The target is a response regulator of citrate/malate metabolism from the Haloferacaceae, or possibly one domain of it, and the binder is a nanobody. The site lies on the target's strands and takes in nearby loops and the end of a helix.

Target sequence: MERERDKHGQYSSQITLEDVLDVLSSADTPVLTAKHVADALDCSSESARQKLHQLHEEGRVGKMDVGARAVVWWPAE

Starting nanobody: QLQLVESGGGLVQAGGSMRLSCAASRNIDNEPVGWHRQAPGKQRELVAKIVFEITYYADSVKGRFTISRDNTKNTVYLQMNSLKVEDTAVYYCAAEDARERTTYWGQGTQVTVSS

Target V31, M64, V66, V72 and W74 form a hydrophobic surface, with the acidic E57, E58, D65 and E77 around it. All structures and binding effects here were computed rather than measured, so they may be mistaken. Each mutant was built on and compared with the current lead, initially the starting nanobody. Residues belong to the nanobody unless marked as the target's.

## V51S

V51 in CDR2 rested against target M64 and W74. With serine there, predicted binding was far weaker, and no reliable binding pose emerged. A small polar side chain probably could not cover these greasy residues as valine had.

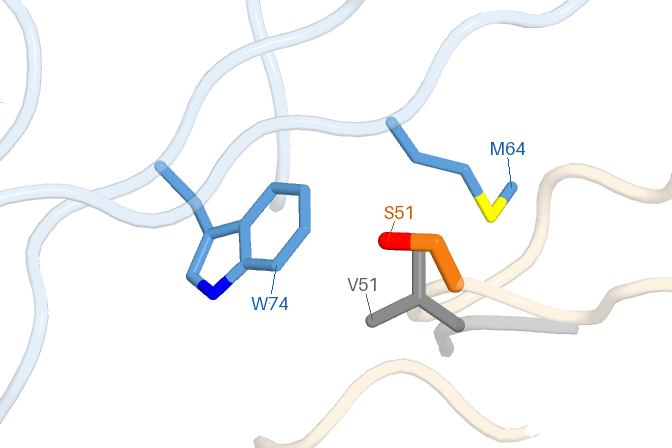
V51S laid onto the earlier pose beside target M64 and W74, with the old side chain gray, the new one orange and target residues blue. Each close-up shows one of several predicted models, with close polar atoms joined by dashes; the text follows the consensus of the predictions, so the two can differ.

## I54Y/R99K

I54 in CDR2 touched target V31 and M64, while R99 in CDR3 lay against target A76 and E77. The pair was disfavored by the calculation. Y54 reached target V31, V66 and V72, and Y56 lost target V66, suggesting competition between the tyrosines. K99 packed against target E77 and hydrogen-bonded to its backbone, but left A76. Either mutation could have been responsible.

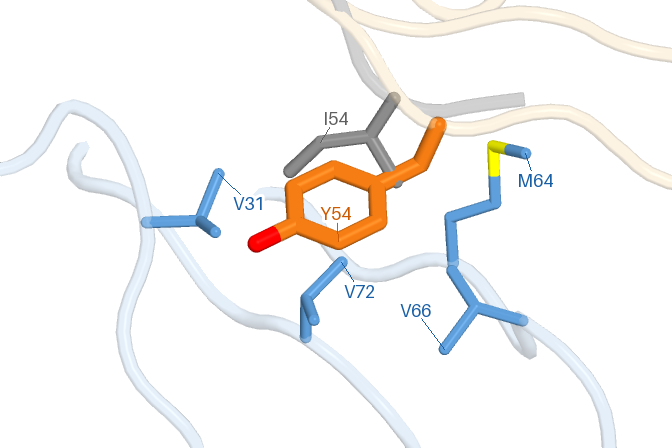
I54Y with target V31, M64, V66 and V72.

## P32V/A98V

P32 in CDR1 sat on target M64 and W74, and A98 in CDR3 only grazed target G59, V61, G62 and A76. Valine at both positions lowered predicted affinity. The nanobody adopted a different pose, with V32 on target M64 and V98 on target M64 and W74. Extra bulk or the loss of proline's rigidity may have upset the original fit.

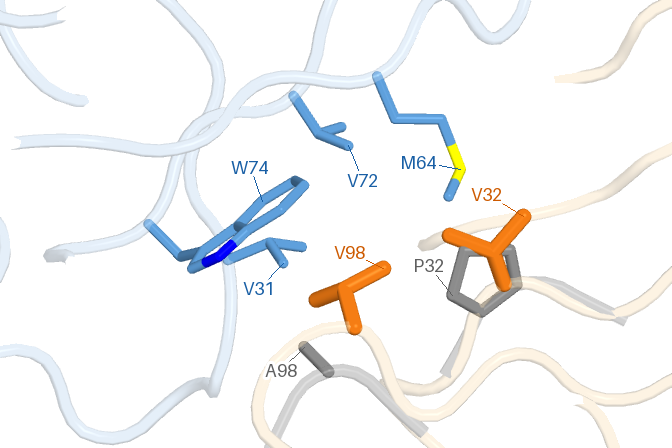
P32V/A98V with target V31, M64, V72 and W74, the old binder laid onto the new pose.

## T103F

T103 in CDR3 had no consistent contact with the target. Phenylalanine was predicted to be tolerated, with essentially no change, and was not carried forward. The ring found no lasting partner either, which likely explains the indifference.

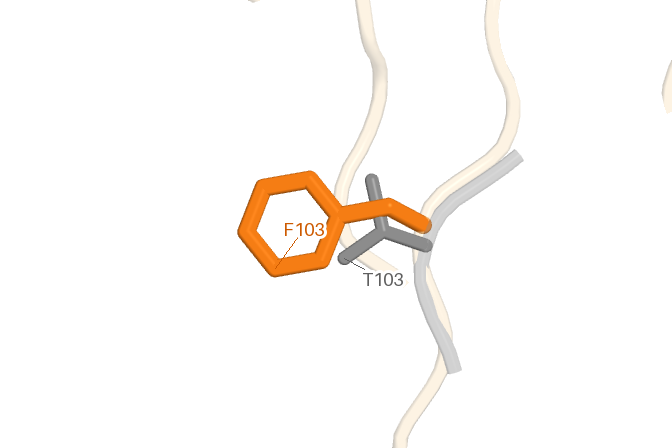
T103F, with no target residue close enough to draw.

## V51I/R101Q

V51 contacted target M64 and W74. R101 in CDR3 touched target E57 and G59 and hydrogen-bonded to the E57 backbone. Together the mutations were predicted to strengthen binding, and this mutant became the current lead. I51 kept valine's partners, perhaps filling the space better with its extra carbon. Q101 stayed against target E57 and bonded to the backbone of target H56. Their separate contributions were not resolved.

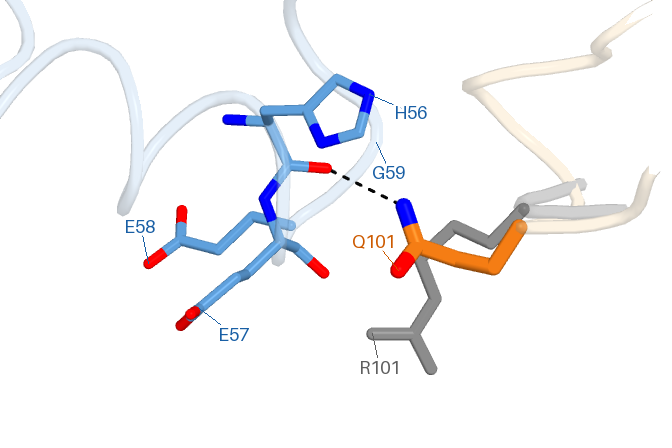
R101Q with target H56, E57, E58 and G59.

## F52R

F52 in CDR2 nestled against target P30, V31 and W74. Arginine was predicted to be severely damaging, and the nanobody could no longer be placed with confidence. This nonpolar patch presumably suited an aromatic ring and offered little compensation for burying a charge.

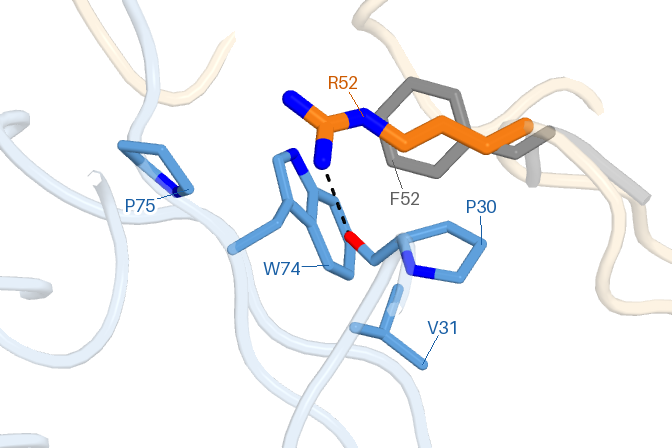
F52R with target P30, V31, W74 and P75.

## I54L

In the current lead, I54 touched target V31. Predicted binding was weaker with leucine, which contacted target V72 instead. Because the two side chains are hydrophobic isomers, shape is the likely explanation: isoleucine branches closer to the backbone and may fit better beside target V31.

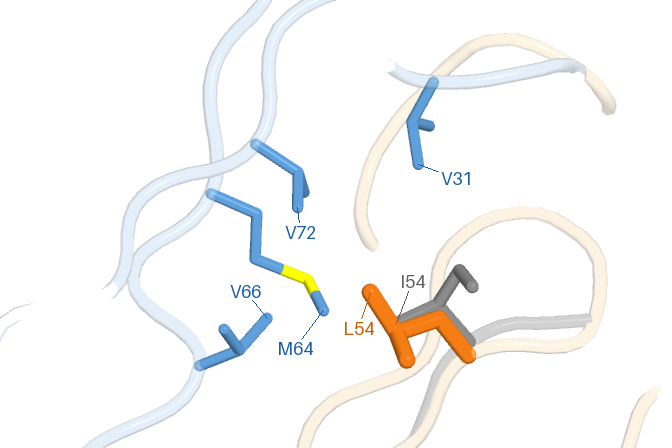
I54L with target V31, M64, V66 and V72.

## K49R/I54F

K49 in CDR2 lay along target M64 and hydrogen-bonded to the backbone of target D65, while I54 met target V31. The calculation strongly disfavored this mutant. R49 kept the packing but lost the hydrogen bond. F54 spread over target V31, V66 and V72, and Y56 lost target V66 and G67. As with tyrosine, a ring at 54 may have crowded its neighbor, though the missing bond could also have mattered.

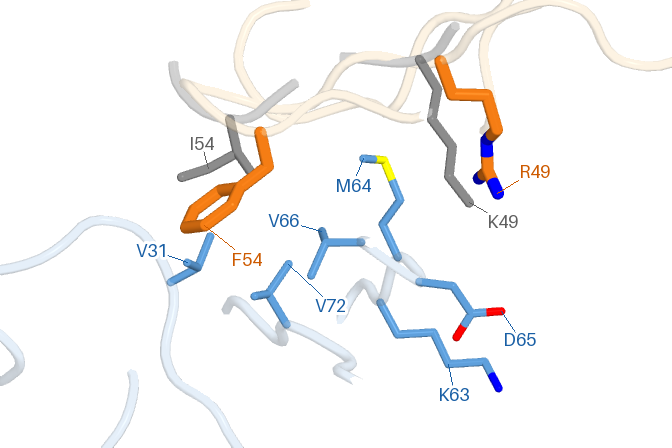
K49R/I54F with target V31, K63, M64, D65, V66 and V72.

## D29R/E31I

Neither D29 nor E31 in CDR1 made a persistent target contact. Replacing both was predicted to be advantageous, and the mutations joined V51I/R101Q in the current lead. R29 and I31 made no persistent contacts either, so direct interactions do not explain the gain. Less negative charge near target E77, or a better-positioned loop, might have contributed.

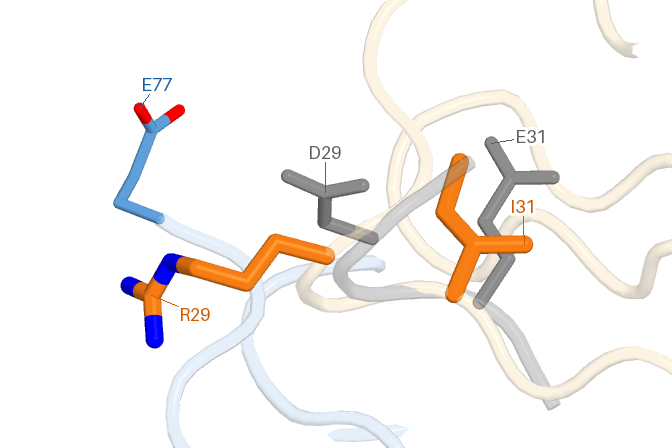
D29R/E31I with target E77.

## P32L/Q101N

P32 now rested on target W74, and Q101 hydrogen-bonded to the backbone of target E57. Predicted affinity was lower for the double mutant. L32 touched both target M64 and W74, but N101 had no stable contact and K49 lost its bond to target D65. Asparagine may have been too short, and the added packing apparently did not offset the lost bonds.

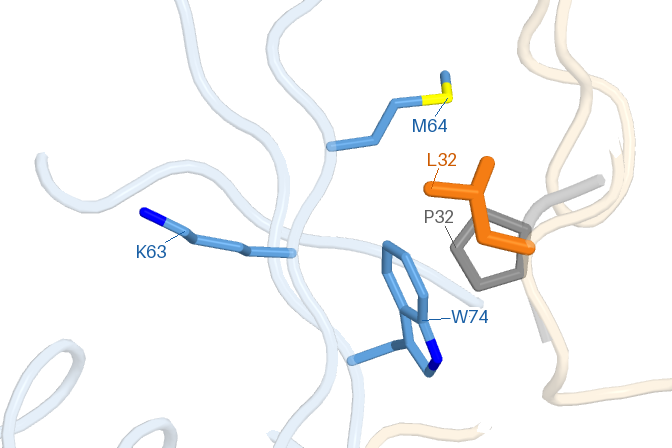
P32L with target K63, M64 and W74.

## F52R/Q101R

F52 covered target P30, V31 and W74, while Q101 bonded to the target E57 backbone. Two arginines were predicted to weaken binding greatly. R101 preserved the backbone bond. R52 packed against target P30 and bonded to its backbone, and E53 also reached that proline. However, position 52 lost target V31 and W74, and K49 lost its bond to target D65. Given the earlier single mutant, the missing ring was probably the main cost.

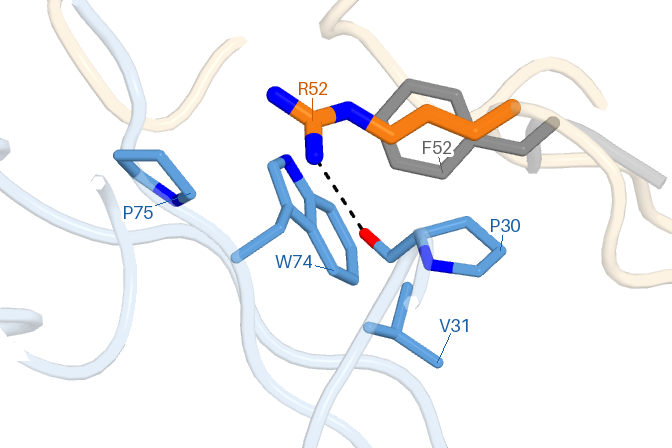
F52R beside target P30, V31, W74 and P75.

## F52R/Q101N

This mutant replaced the same ring on target P30, V31 and W74 and shortened the amide that reached target E57. Predicted binding was much weaker. No dependable pose was available to interpret, although F52R alone had already produced a large drop.

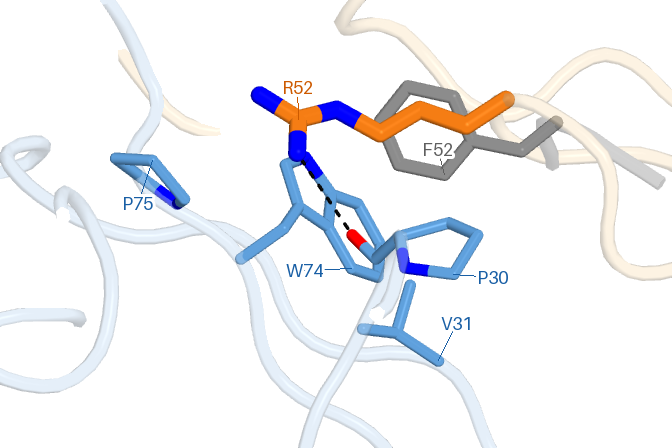
F52R near target P30, V31, W74 and P75.

## I51V/R99L

I51 packed against target M64 and W74. R99 touched target A76 and E77, forming a salt bridge with the latter. The combination was heavily disfavored by the calculation. V51 kept the same partners and P32 gained target M64, but K49 lost its bond to target D65. L99 retained only packing on target E77, since leucine cannot form a salt bridge. Lost charge pairing and a looser hydrophobic fit may both have counted.

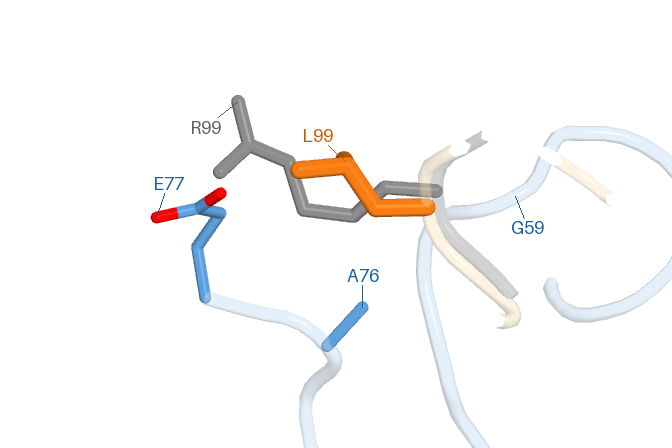
R99L with target G59, A76 and E77.

## F52R with R29 and I31 present

F52, still on target P30, V31 and W74, was again mutated alone, now in the lead carrying D29R/E31I. Predicted affinity was far lower. R52 touched target P30 and bonded to its backbone, E53 gained contact with the same proline, and R99 lost its packing on target E77. A new hydrogen bond seemed a poor substitute for aromatic packing.

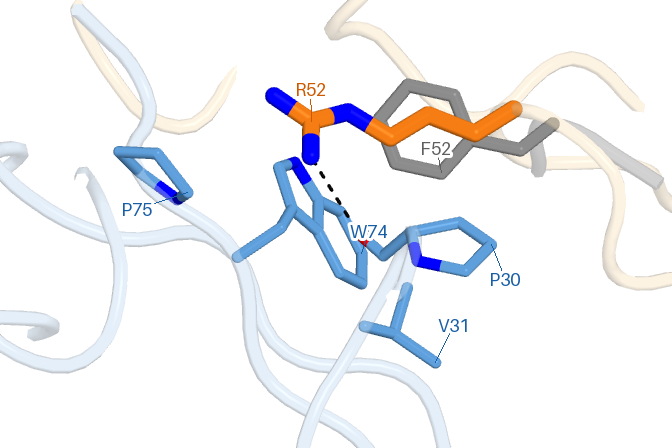
F52R alongside target P30, V31, W74 and P75.

## N30Q/I51Y

N30 in CDR1 made a backbone hydrogen bond to target W74, and I51 sat on target M64 and W74. Enlarging both was predicted to be highly damaging. Q30 only brushed target W74. Y51 contacted target V31, M64 and W74 and hydrogen-bonded to the tryptophan, but F52 lost target V31 and W74, and K49 lost its bond to target D65. Tyrosine may have gained its contacts by displacing F52, with N30Q possibly adding to the cost.

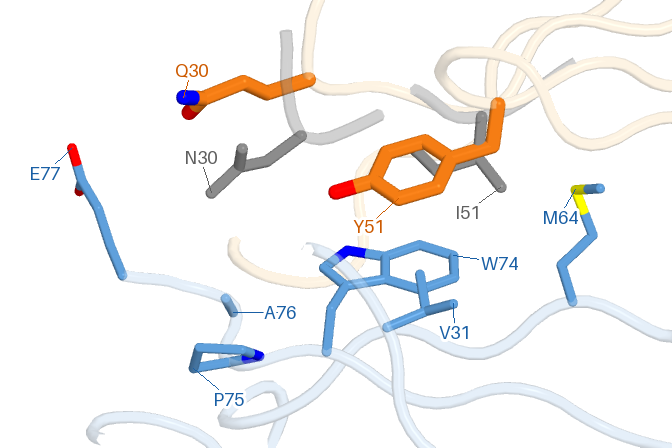
N30Q/I51Y with target V31, M64, W74, P75, A76 and E77.

## N30W

Here N30, with its backbone bond to target W74, was changed alone. Tryptophan made predicted binding far weaker. W30 lay against target T29 and P30 without that bond, and R99 came away from target A76 and E77. The bulky ring probably shifted the nanobody, showing how even a backbone interaction can depend on the side chain.

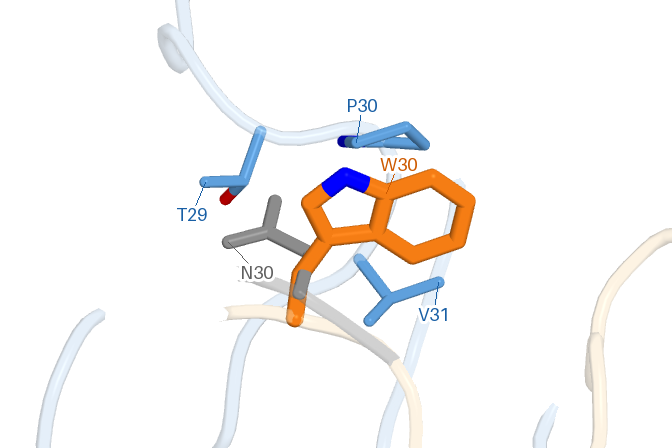
N30W with target T29, P30 and V31, the old binder laid onto the new pose.

## R99K/Q101N

R99 packed against target A76 and E77 and salt-bridged to E77, while Q101 bonded to the target E57 backbone. These conservative mutations were predicted to weaken binding. K99 kept only packing on target E77, and N101 made no lasting contact. Both preserve the general chemistry but shorten the side chain, so reach may have been limiting.

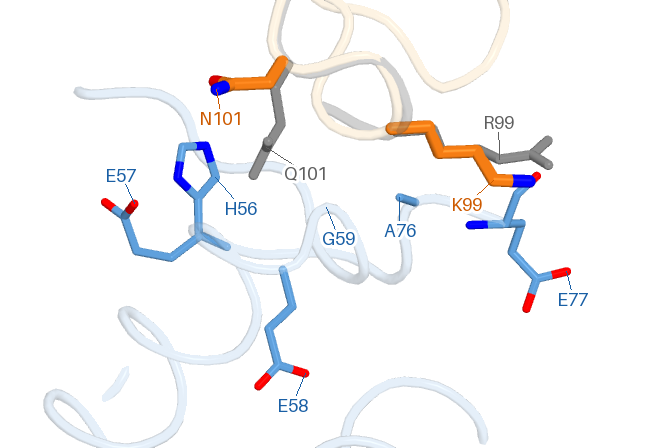
R99K/Q101N with target H56, E57, E58, G59, A76 and E77.

## Y56D

Y56 in CDR2 leaned on target V66 and G67. Predicted affinity was higher with aspartate, and this mutant became the current lead. D56 still touched target V66 and added a hydrogen bond to the backbone of target G67. A short side chain accepting a bond from a backbone NH plausibly suited this loop better than a large ring.

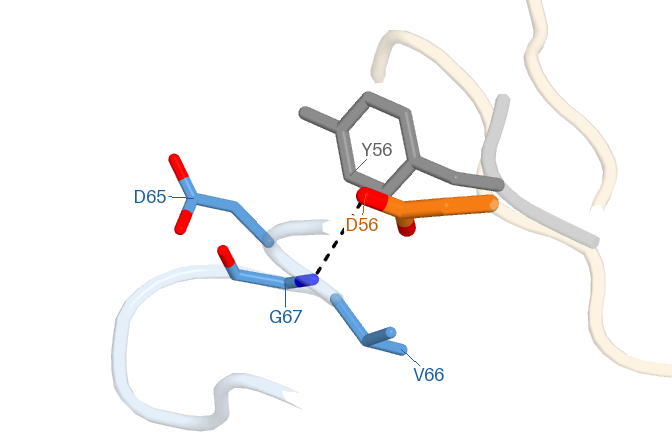
Y56D with target D65, V66 and G67.

## The resulting design

The best design overall carried D29R/E31I/V51I/Y56D/R101Q. Its predicted binding was far stronger than that of the starting nanobody, and its interface was modelled with confidence.

Final nanobody: QLQLVESGGGLVQAGGSMRLSCAASRNIRNIPVGWHRQAPGKQRELVAKIIFEITDYADSVKGRFTISRDNTKNTVYLQMNSLKVEDTAVYYCAAEDAREQTTYWGQGTQVTVSS

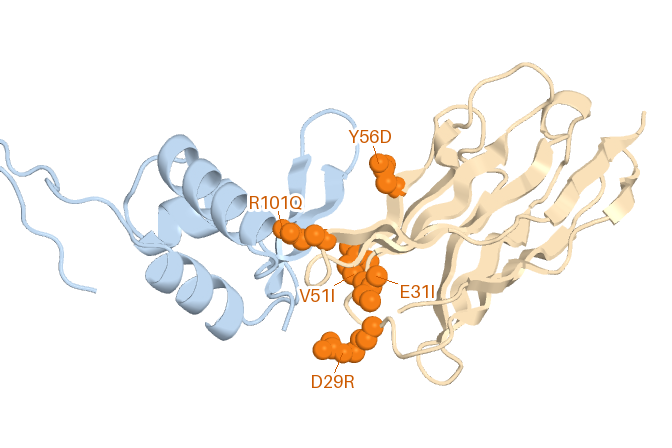
The whole final complex, with the target pale blue, the nanobody pale orange and side chains that differ from the start as orange spheres.

Against this target, the predictions favor a closely fitted hydrophobic center in CDR2. That means a branched aliphatic residue at 51 on target M64 and W74, phenylalanine at 52 on target P30, V31 and W74, and isoleucine at 54 on target V31 and V72. P32 adds packing on target W74.

Around that center, they favor polar residues that engage the target's backbone: N30 with target W74 and A76, K49 with target D65, D56 with target G67, and Q101 with target H56 and E57. They also favor arginine at 99 beside target A76 and E77, and the R29/I31 pair over the original acids. The preferences at 29, 31, 32, 49, 99 and 101 are less certain because they rest on paired mutations.

The clearest things to avoid are serine at 51, arginine at 52, tryptophan at 30 and leucine at 54. Aromatic rings at 51 or 54 and asparagine at 101 appeared only in disfavored pairs. In these predictions, extra contacts from a larger side chain did not pay when neighboring residues lost theirs.